# Mutations in a minibinder designed against an S100-A6-like protein

The target is Protein S100-A6-like from Percomorphaceae.

Target sequence: MSAQPEPCMTNLKEAVFLLIGTYNKYASVEGCKKTLSKNEFKTLIQTEMPELLEKSTCEVGINKLFTDLDQNGDNVVDFQEFVSAVADLACCYHELCPNE

Starting binder sequence: SHRIRRRFRRVRRRMLRNAKFTVRTLRGRIGKHDVLDIFVTRRKAKRKMIQAILAGRDPNASIPEYIRELRKIFRRVGATKKQVRKIIRKVQ

The two are predicted to dock like this:
Amino acid sequence: MSAQPEPCMTNLKEAVFLLIGTYNKYASVEGCKKTLSKNEFKTLIQTEMPELLEKSTCEVGINKLFTDLDQNGDNVVDFQEFVSAVADLACCYHELCPNE
Amino acid sequence: SHRIRRRFRRVRRRMLRNAKFTVRTLRGRIGKHDVLDIFVTRRKAKRKMIQAILAGRDPNASIPEYIRELRKIFRRVGATKKQVRKIIRKVQ
């Protein structure tokens, strides 16, 4: 018994909105409107995916990811680039899943 | 064009499969940060291969650099010679 005539909130739709919300949570404060600086990106990962960080070597991987995403060299990541990174992270977590 | 998009899809799939194979082959020797490093290393190689296709160049020209970056990871995690050979053979 859905309150909405078209199932407006499906699991996939909710995931997309959460992705947008997560980006906007970190992107708006210090840099260009709606972009992530390198520090904001690191904060996002530290807060949302802390298990991907280990001492010094985890920072190396995250720095590599940011550098690859920042194709323009302007030290920011836009939403489309962020979504591309999330796809890679999803693949990473899929490989970490214990029921493999 | 349709042909170019098919080539991009093949490159993306090949490199993703290689990253997954690398992670599975090294299971037991790597942690979460190593898995991330492998996926990011693959992402950089994929980008260079797509750029090569767009420039009318051989995308496989990027493979030696990809292998060099993987070998840094292999050394860091103590991969066995058997594991390294298995992964490198799959890349090529």

All structures and outcomes described here are computed predictions, and binding has not been measured.

## 1. K20H, V35E and R43Y

Together, K20H in binder helix 1 and V35E and R43Y in helix 2 are predicted to be harmful. They remove two positive charges and put an acid in place of a hydrophobic side chain. Neither design is placed reliably on the target, so contacts cannot explain the result. The starting design remains the current lead.

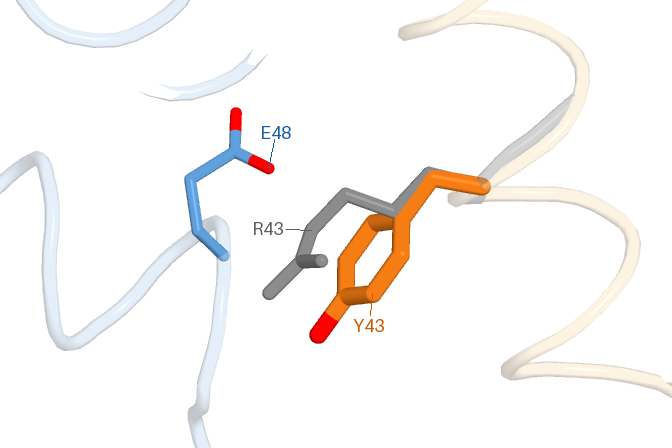
R43Y near target E48, with the old binder overlaid on the new pose, the old side chain gray, the new one orange and the target residue blue. Dashes in these pictures mark polar contacts in a single prediction; the text goes by what most predictions agree on, which may be fewer bonds.

## 2. V40R, R47Q and R76M

This step combines V40R and R47Q in helix 2 with R76M in helix 3, and the prediction is that it does harm. One arginine is added and two are removed, but the binding mode stays uncertain and the individual effects cannot be separated. None is kept.

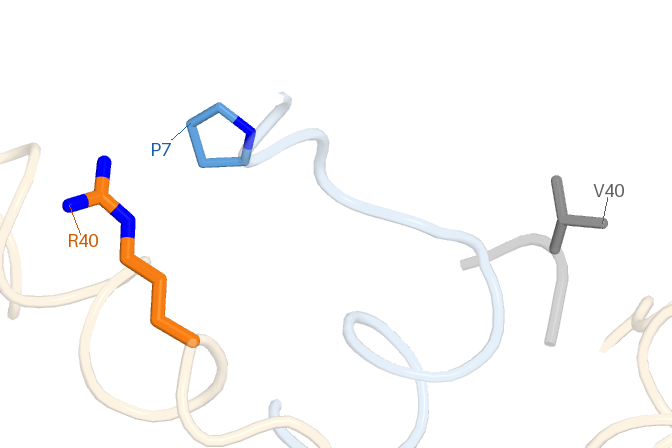
V40R near target P7, with the old binder overlaid on the new pose.

## 3. R27D

R27D, in the loop after binder helix 1, is predicted to be harmful. Reversing this charge might be unfavorable near acidic target residues, although there is no dependable pose to support that inference.

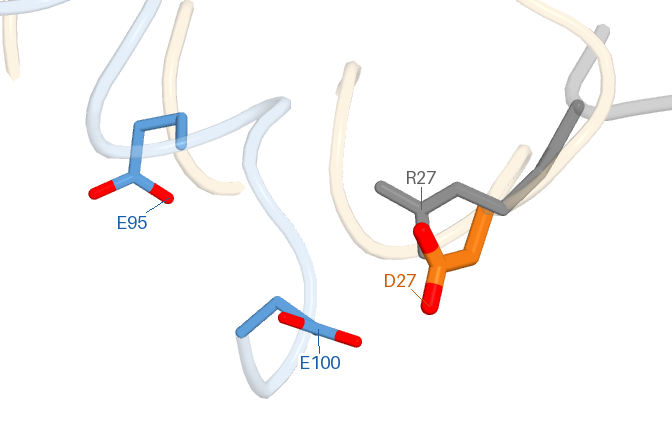
R27D with target E95 and E100.

## 4. R24W

The helix 1 mutation R24W is computed to be harmful. A bulky aromatic ring replaces a flexible, charged side chain, and with the placement still unresolved, no contact accounts for the decline.

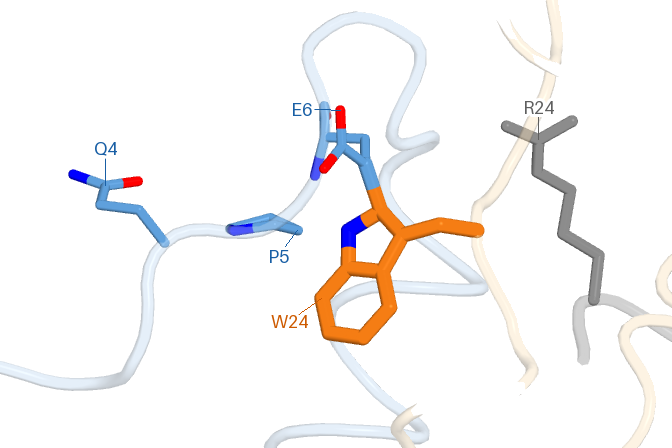
R24W near target Q4, P5 and E6, with the old binder superimposed on the new pose.

## 5. R42K

In helix 2, R42K is predicted to be harmful. Lysine retains the positive charge but lacks arginine's broad guanidinium group. The models are too uncertain to show why this matters.

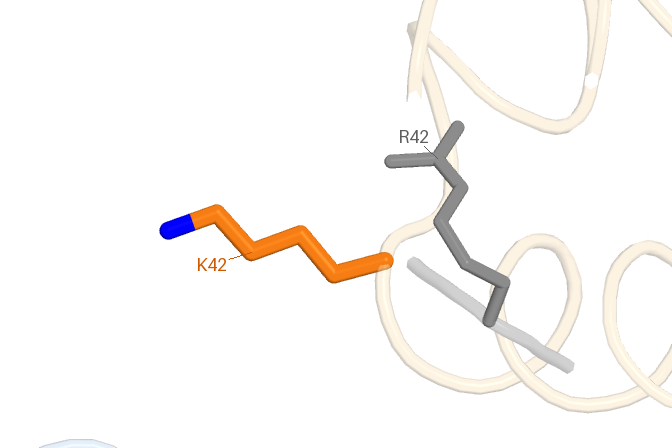
R42K, with the old binder overlaid on the new pose and no target residue near enough to draw.

## 6. R42F

At the same position, R42F is predicted to be helpful, and this variant becomes the current lead. The binder now adopts a credible pose, yet its F42 makes no consistent contact with the target. Given the result with lysine, a hydrophobic side chain may suit this part of helix 2 better than a charged one, perhaps through an indirect effect.

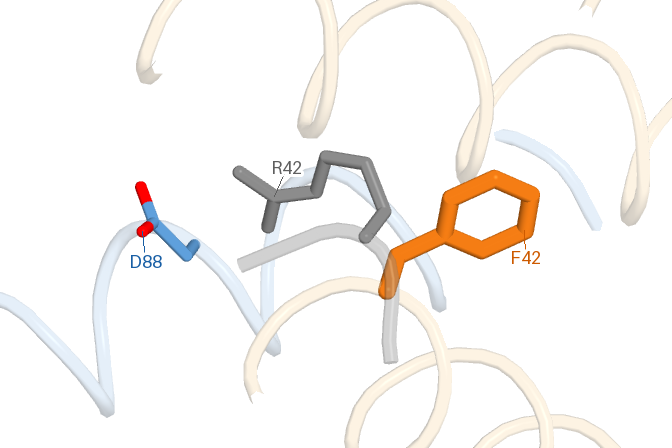
R42F with target D88.

## 7. L36F

L36F, in helix 2, is predicted to be helpful and joins R42F in the current lead. The leucine only grazes target L52 and Y93, whereas the phenylalanine rests against target L52 and L65. The larger ring probably fills this hydrophobic surface more completely.

Contacts also shift along the helix. Binder F42 takes over from F39 against target C92, while binder R43 and R47 come to lie against target D88 and D68, respectively.

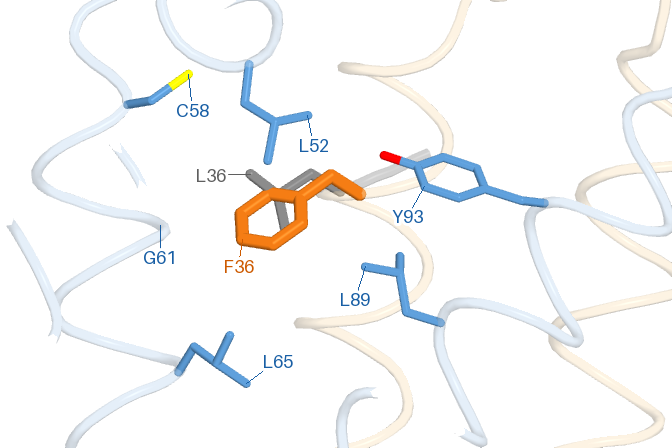
L36F among target residues including L52, L65, L89 and Y93.

## 8. R27P

The loop mutation R27P is predicted to be severely harmful. In the current lead, binder R27 forms a salt bridge with target E95 and a hydrogen bond to its backbone. With proline, the binder no longer has a reliable placement. Proline can make neither interaction and may also distort the loop. Together with step 3, this suggests a preference for a positive hydrogen-bond donor here.

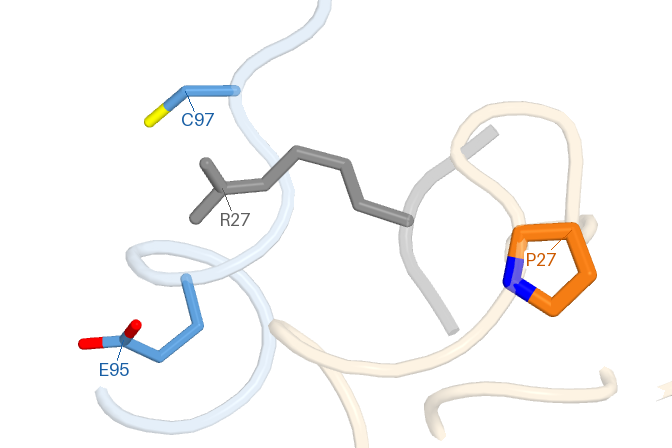
R27P near target E95 and C97, with the variant superimposed on the earlier design's pose.

## 9. R24N, H33D and E69Y

R24N, H33D and E69Y, one in each binder helix, are jointly predicted to be harmful. At binder position 24, a salt bridge to target E95 gives way to a hydrogen bond. Position 33 stays against target K55, and position 69 still only brushes target K64.

Binder F36 gains contact with target G61, I62 and L89, while binder R43 leaves target D88. The lost charge pair is a plausible cause, but this step does not isolate it.

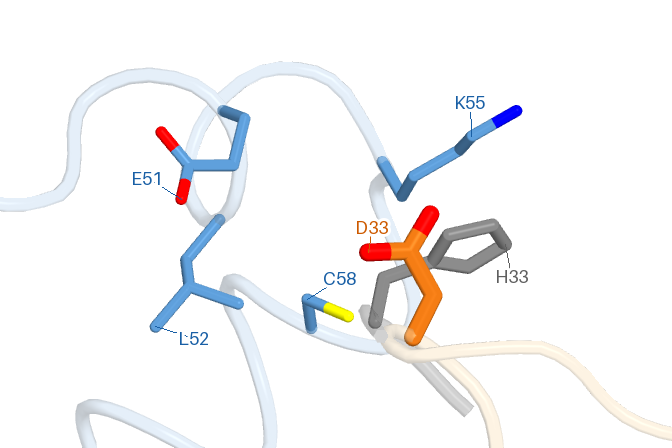
H33D with target E51, L52, K55 and C58.

## 10. F39Y

F39Y, in the middle of helix 2, is predicted to be very harmful. Binder F39 nestles among target L65, A85, D88 and L89, and adding a single hydroxyl leaves the complex without a trustworthy pose. The likely difficulty is fitting a polar group into a snug, mostly nonpolar site.

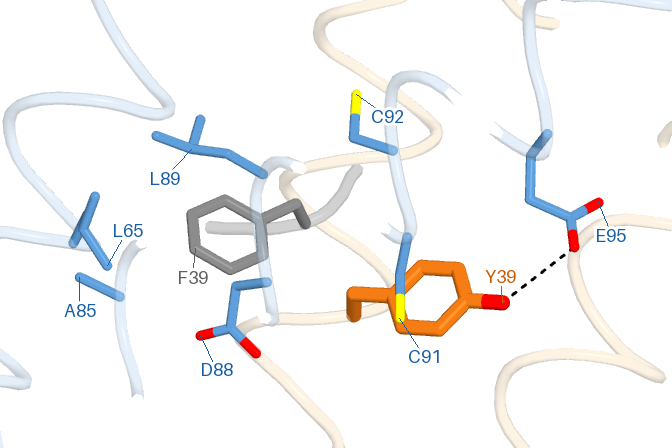
F39Y with target residues including L65, A85, D88 and L89.

## 11. H33Y

Near the start of helix 2, H33Y is predicted to be helpful and is carried forward. Histidine touches only target K55. Tyrosine keeps that contact, extends to target L52 and C58, and forms a hydrogen bond with target T57. This broader footprint appears to outweigh the loss of packing between binder R43 and target D88.

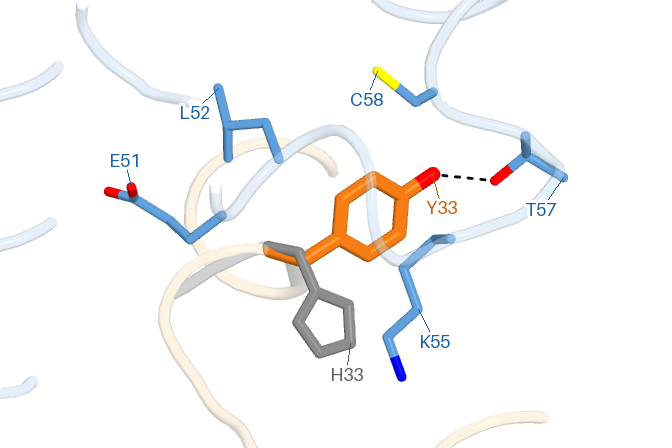
H33Y with target E51, L52, K55, T57 and C58.

## 12. K20Y

The prediction for K20Y, in helix 1, is that it is harmful. Both side chains lie against target C91 and E95, but tyrosine offers no positive charge to complement the glutamate, which may explain the result.

Elsewhere, binder L16 loses target C91, and binder R47 loses its hydrogen bond to the backbone of target D68. A salt bridge from binder R27 to target E95 and a hydrogen bond from binder R43 to target S84 apparently do not compensate.

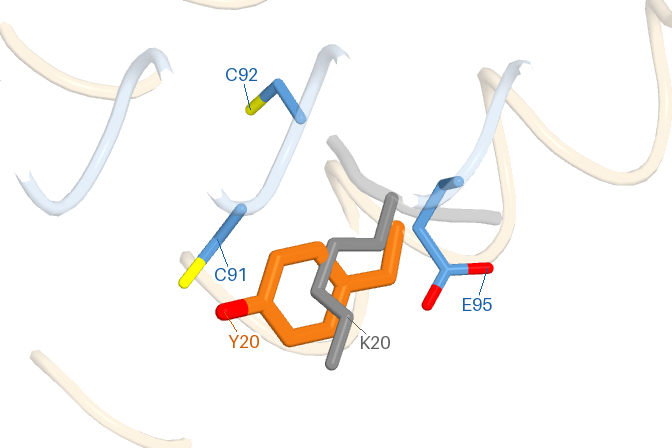
K20Y with target C91, C92 and E95.

## 13. F39I

F39I, in helix 2, is predicted to be harmful. Isoleucine retains target D88 and L89 and adds C92, but no longer reaches L65 or A85. Binder R43 also loses target A85, although binder R47 gains a salt bridge with target D68. Hydrophobicity alone seems insufficient: alongside step 10, this points to a site that suits the reach of a ring without a polar tip.

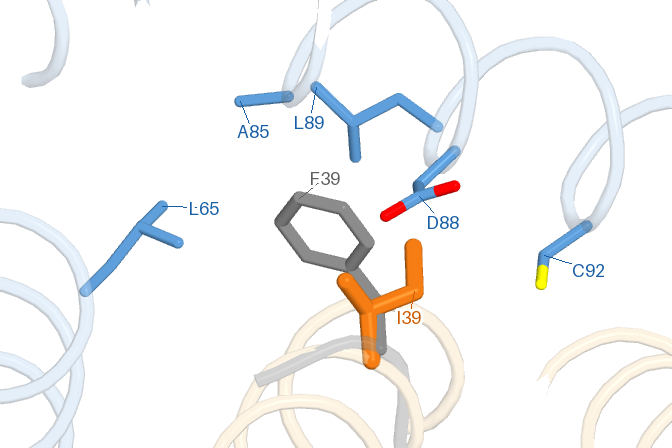
F39I with target L65, A85, D88, L89 and C92.

## 14. K20R

In helix 1, K20R is predicted to be harmless, with no clear benefit, so the current lead keeps its lysine. Arginine preserves the contacts with target C91 and E95, and both it and binder R27 gain salt bridges to that glutamate. Meanwhile, binder V40 loses target K64, and binder R47 loses its bond to the target D68 backbone. Set against tyrosine, this suggests that either positive side chain will serve.

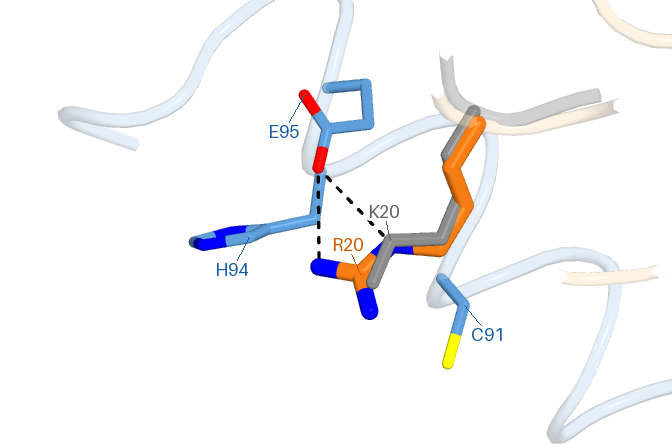
K20R with target C91, H94 and E95.

## 15. Y33A, D34W and K44V

The helix 2 mutations Y33A, D34W and K44V are predicted to be helpful as a set, and all enter the current lead. Binder A33 still touches target L52 and K55 but gives up C58 and the hydrogen bond to T57. Binder W34 leans on target K55, where the aspartate had no lasting contact. K44V removes a positive charge close to target K64, leaving a valine that just skims target K64 and D68.

Binder D37 gains a salt bridge with target K55, and binder F39 regains target C92. Binder R27 replaces I30 against target L96, and binder R43 loses target A85. Reduced repulsion and the new tryptophan packing could both contribute, but no single mutation can be credited.

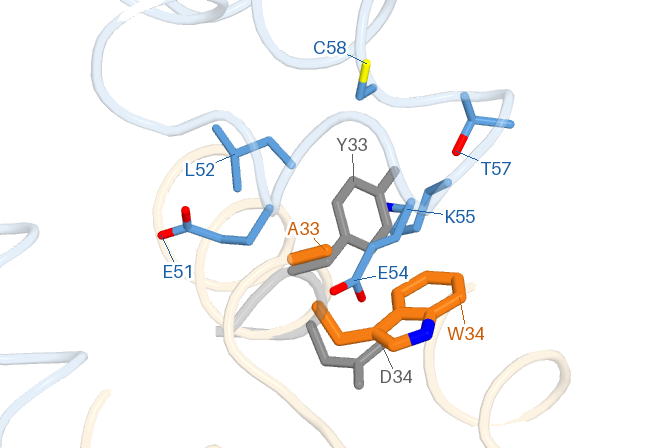
Y33A and D34W with target residues including L52, K55, T57 and C58.

## 16. G31W, F36V and F39M

Combining G31W in the loop with F36V and F39M in helix 2 is predicted to be strongly harmful. Binder G31 has a glancing contact with target L96, and the tryptophan finds no stable partner. Binder positions 36 and 39 both lose target L65, and position 39 also loses target A85 and C92.

The salt bridges from binder R12 and D37 to target D88 and K55 disappear, though a few contacts form elsewhere. Removing both phenyl rings probably underfills the hydrophobic site, but a cost from replacing the flexible glycine cannot be excluded.

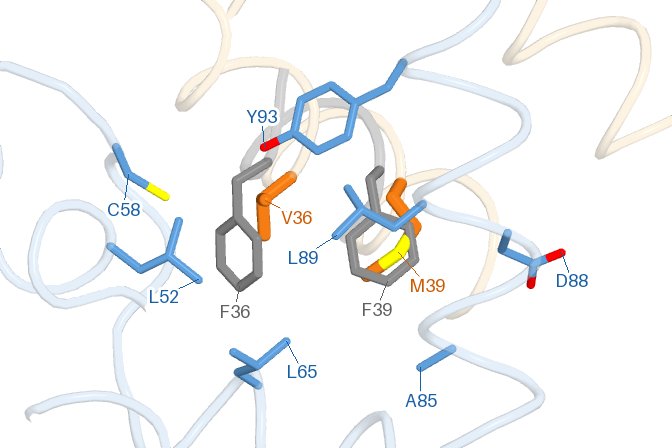
F39M and F36V with target residues including L52, L65, A85 and L89.

## 17. R12K

R12K, in helix 1, is predicted to be harmless, leaving the design about level, and is not adopted. The shorter lysine loses arginine's salt bridge with target D88, while binder F42 gains contact with target C92. That salt bridge therefore seems dispensable.

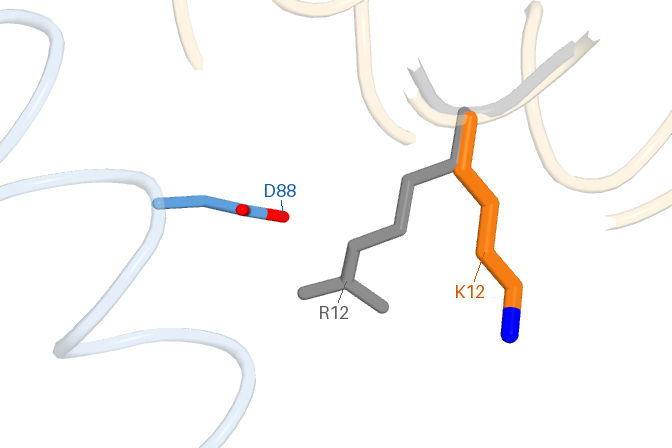
R12K with target D88.

## 18. F36L

F36L restores the starting residue at this helix 2 position and is predicted to be harmful. Leucine keeps target L52 and L89 and adds M49, E51 and Y93, but loses L65. Among other shifts, binder K32 loses its contact with target E51 and its backbone hydrogen bond to target Y93. Neither leucine nor valine reaches target L65, which suggests that this reach matters more than touching many neighbors.

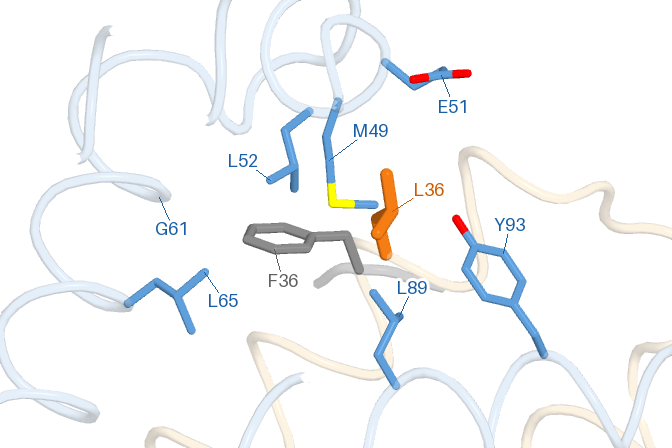
F36L with target residues including M49, L52, L65, L89 and Y93.

## 19. K32P

At the beginning of helix 2, K32P is predicted to be harmless but brings no advantage, so the current lead stands. Proline loses contact with target E51 while preserving both the packing and the backbone hydrogen bond with target Y93. Proline is often tolerated in the first turn of a helix, which may explain the neutral result.

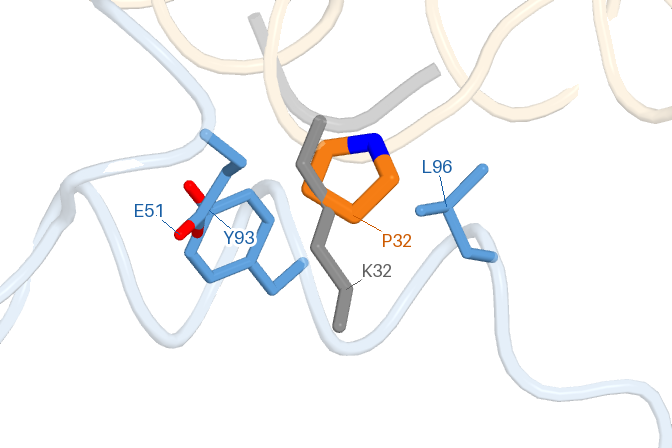
K32P with target E51, Y93 and L96.

## The final design and what the predictions favor

The best design overall is that of step 15, which is predicted to be far better than the start and has a confidently modelled interface. Relative to the starting sequence, it carries H33A, D34W, L36F, R42F and K44V.

Final binder sequence: SHRIRRRFRRVRRRMLRNAKFTVRTLRGRIGKAWVFDIFVTFRVAKRKMIQAILAGRDPNASIPEYIRELRKIFRRVGATKKQVRKIIRKVQ

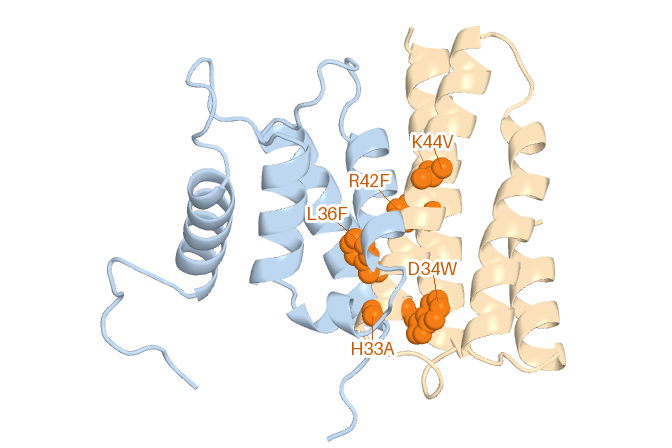
The final complex, with the target pale blue, the binder pale orange and the side chains that differ from the start shown as orange spheres.

The predictions favor an interface built on binder helix 2, with phenylalanines at positions 36 and 39 covering target L52, L65, A85, L89 and C92. Phenylalanine is also preferred to arginine or lysine at binder position 42. Around target K55, the favored combination is binder A33 and W34 with a salt bridge from D37, accompanied by an uncharged V44 near target K64. The three mutations in that group are supported only as a set.

Complementary charges surround the hydrophobic center. Binder R43 pairs with target D68 and D88, binder R47 bonds to the target backbone at T67 and D68, and binder E69 pairs with target K64. Near target E95, the predictions favor lysine or arginine at binder position 20 and the retention of R24 and R27. Binder positions 12 and 32 are more permissive, accepting lysine and proline, respectively.

On the binder, the predictions argue against smaller aliphatic side chains at 36 or 39, a hydroxyl on the ring at 39, proline or aspartate at 27, and the removal of positive charge facing target E95.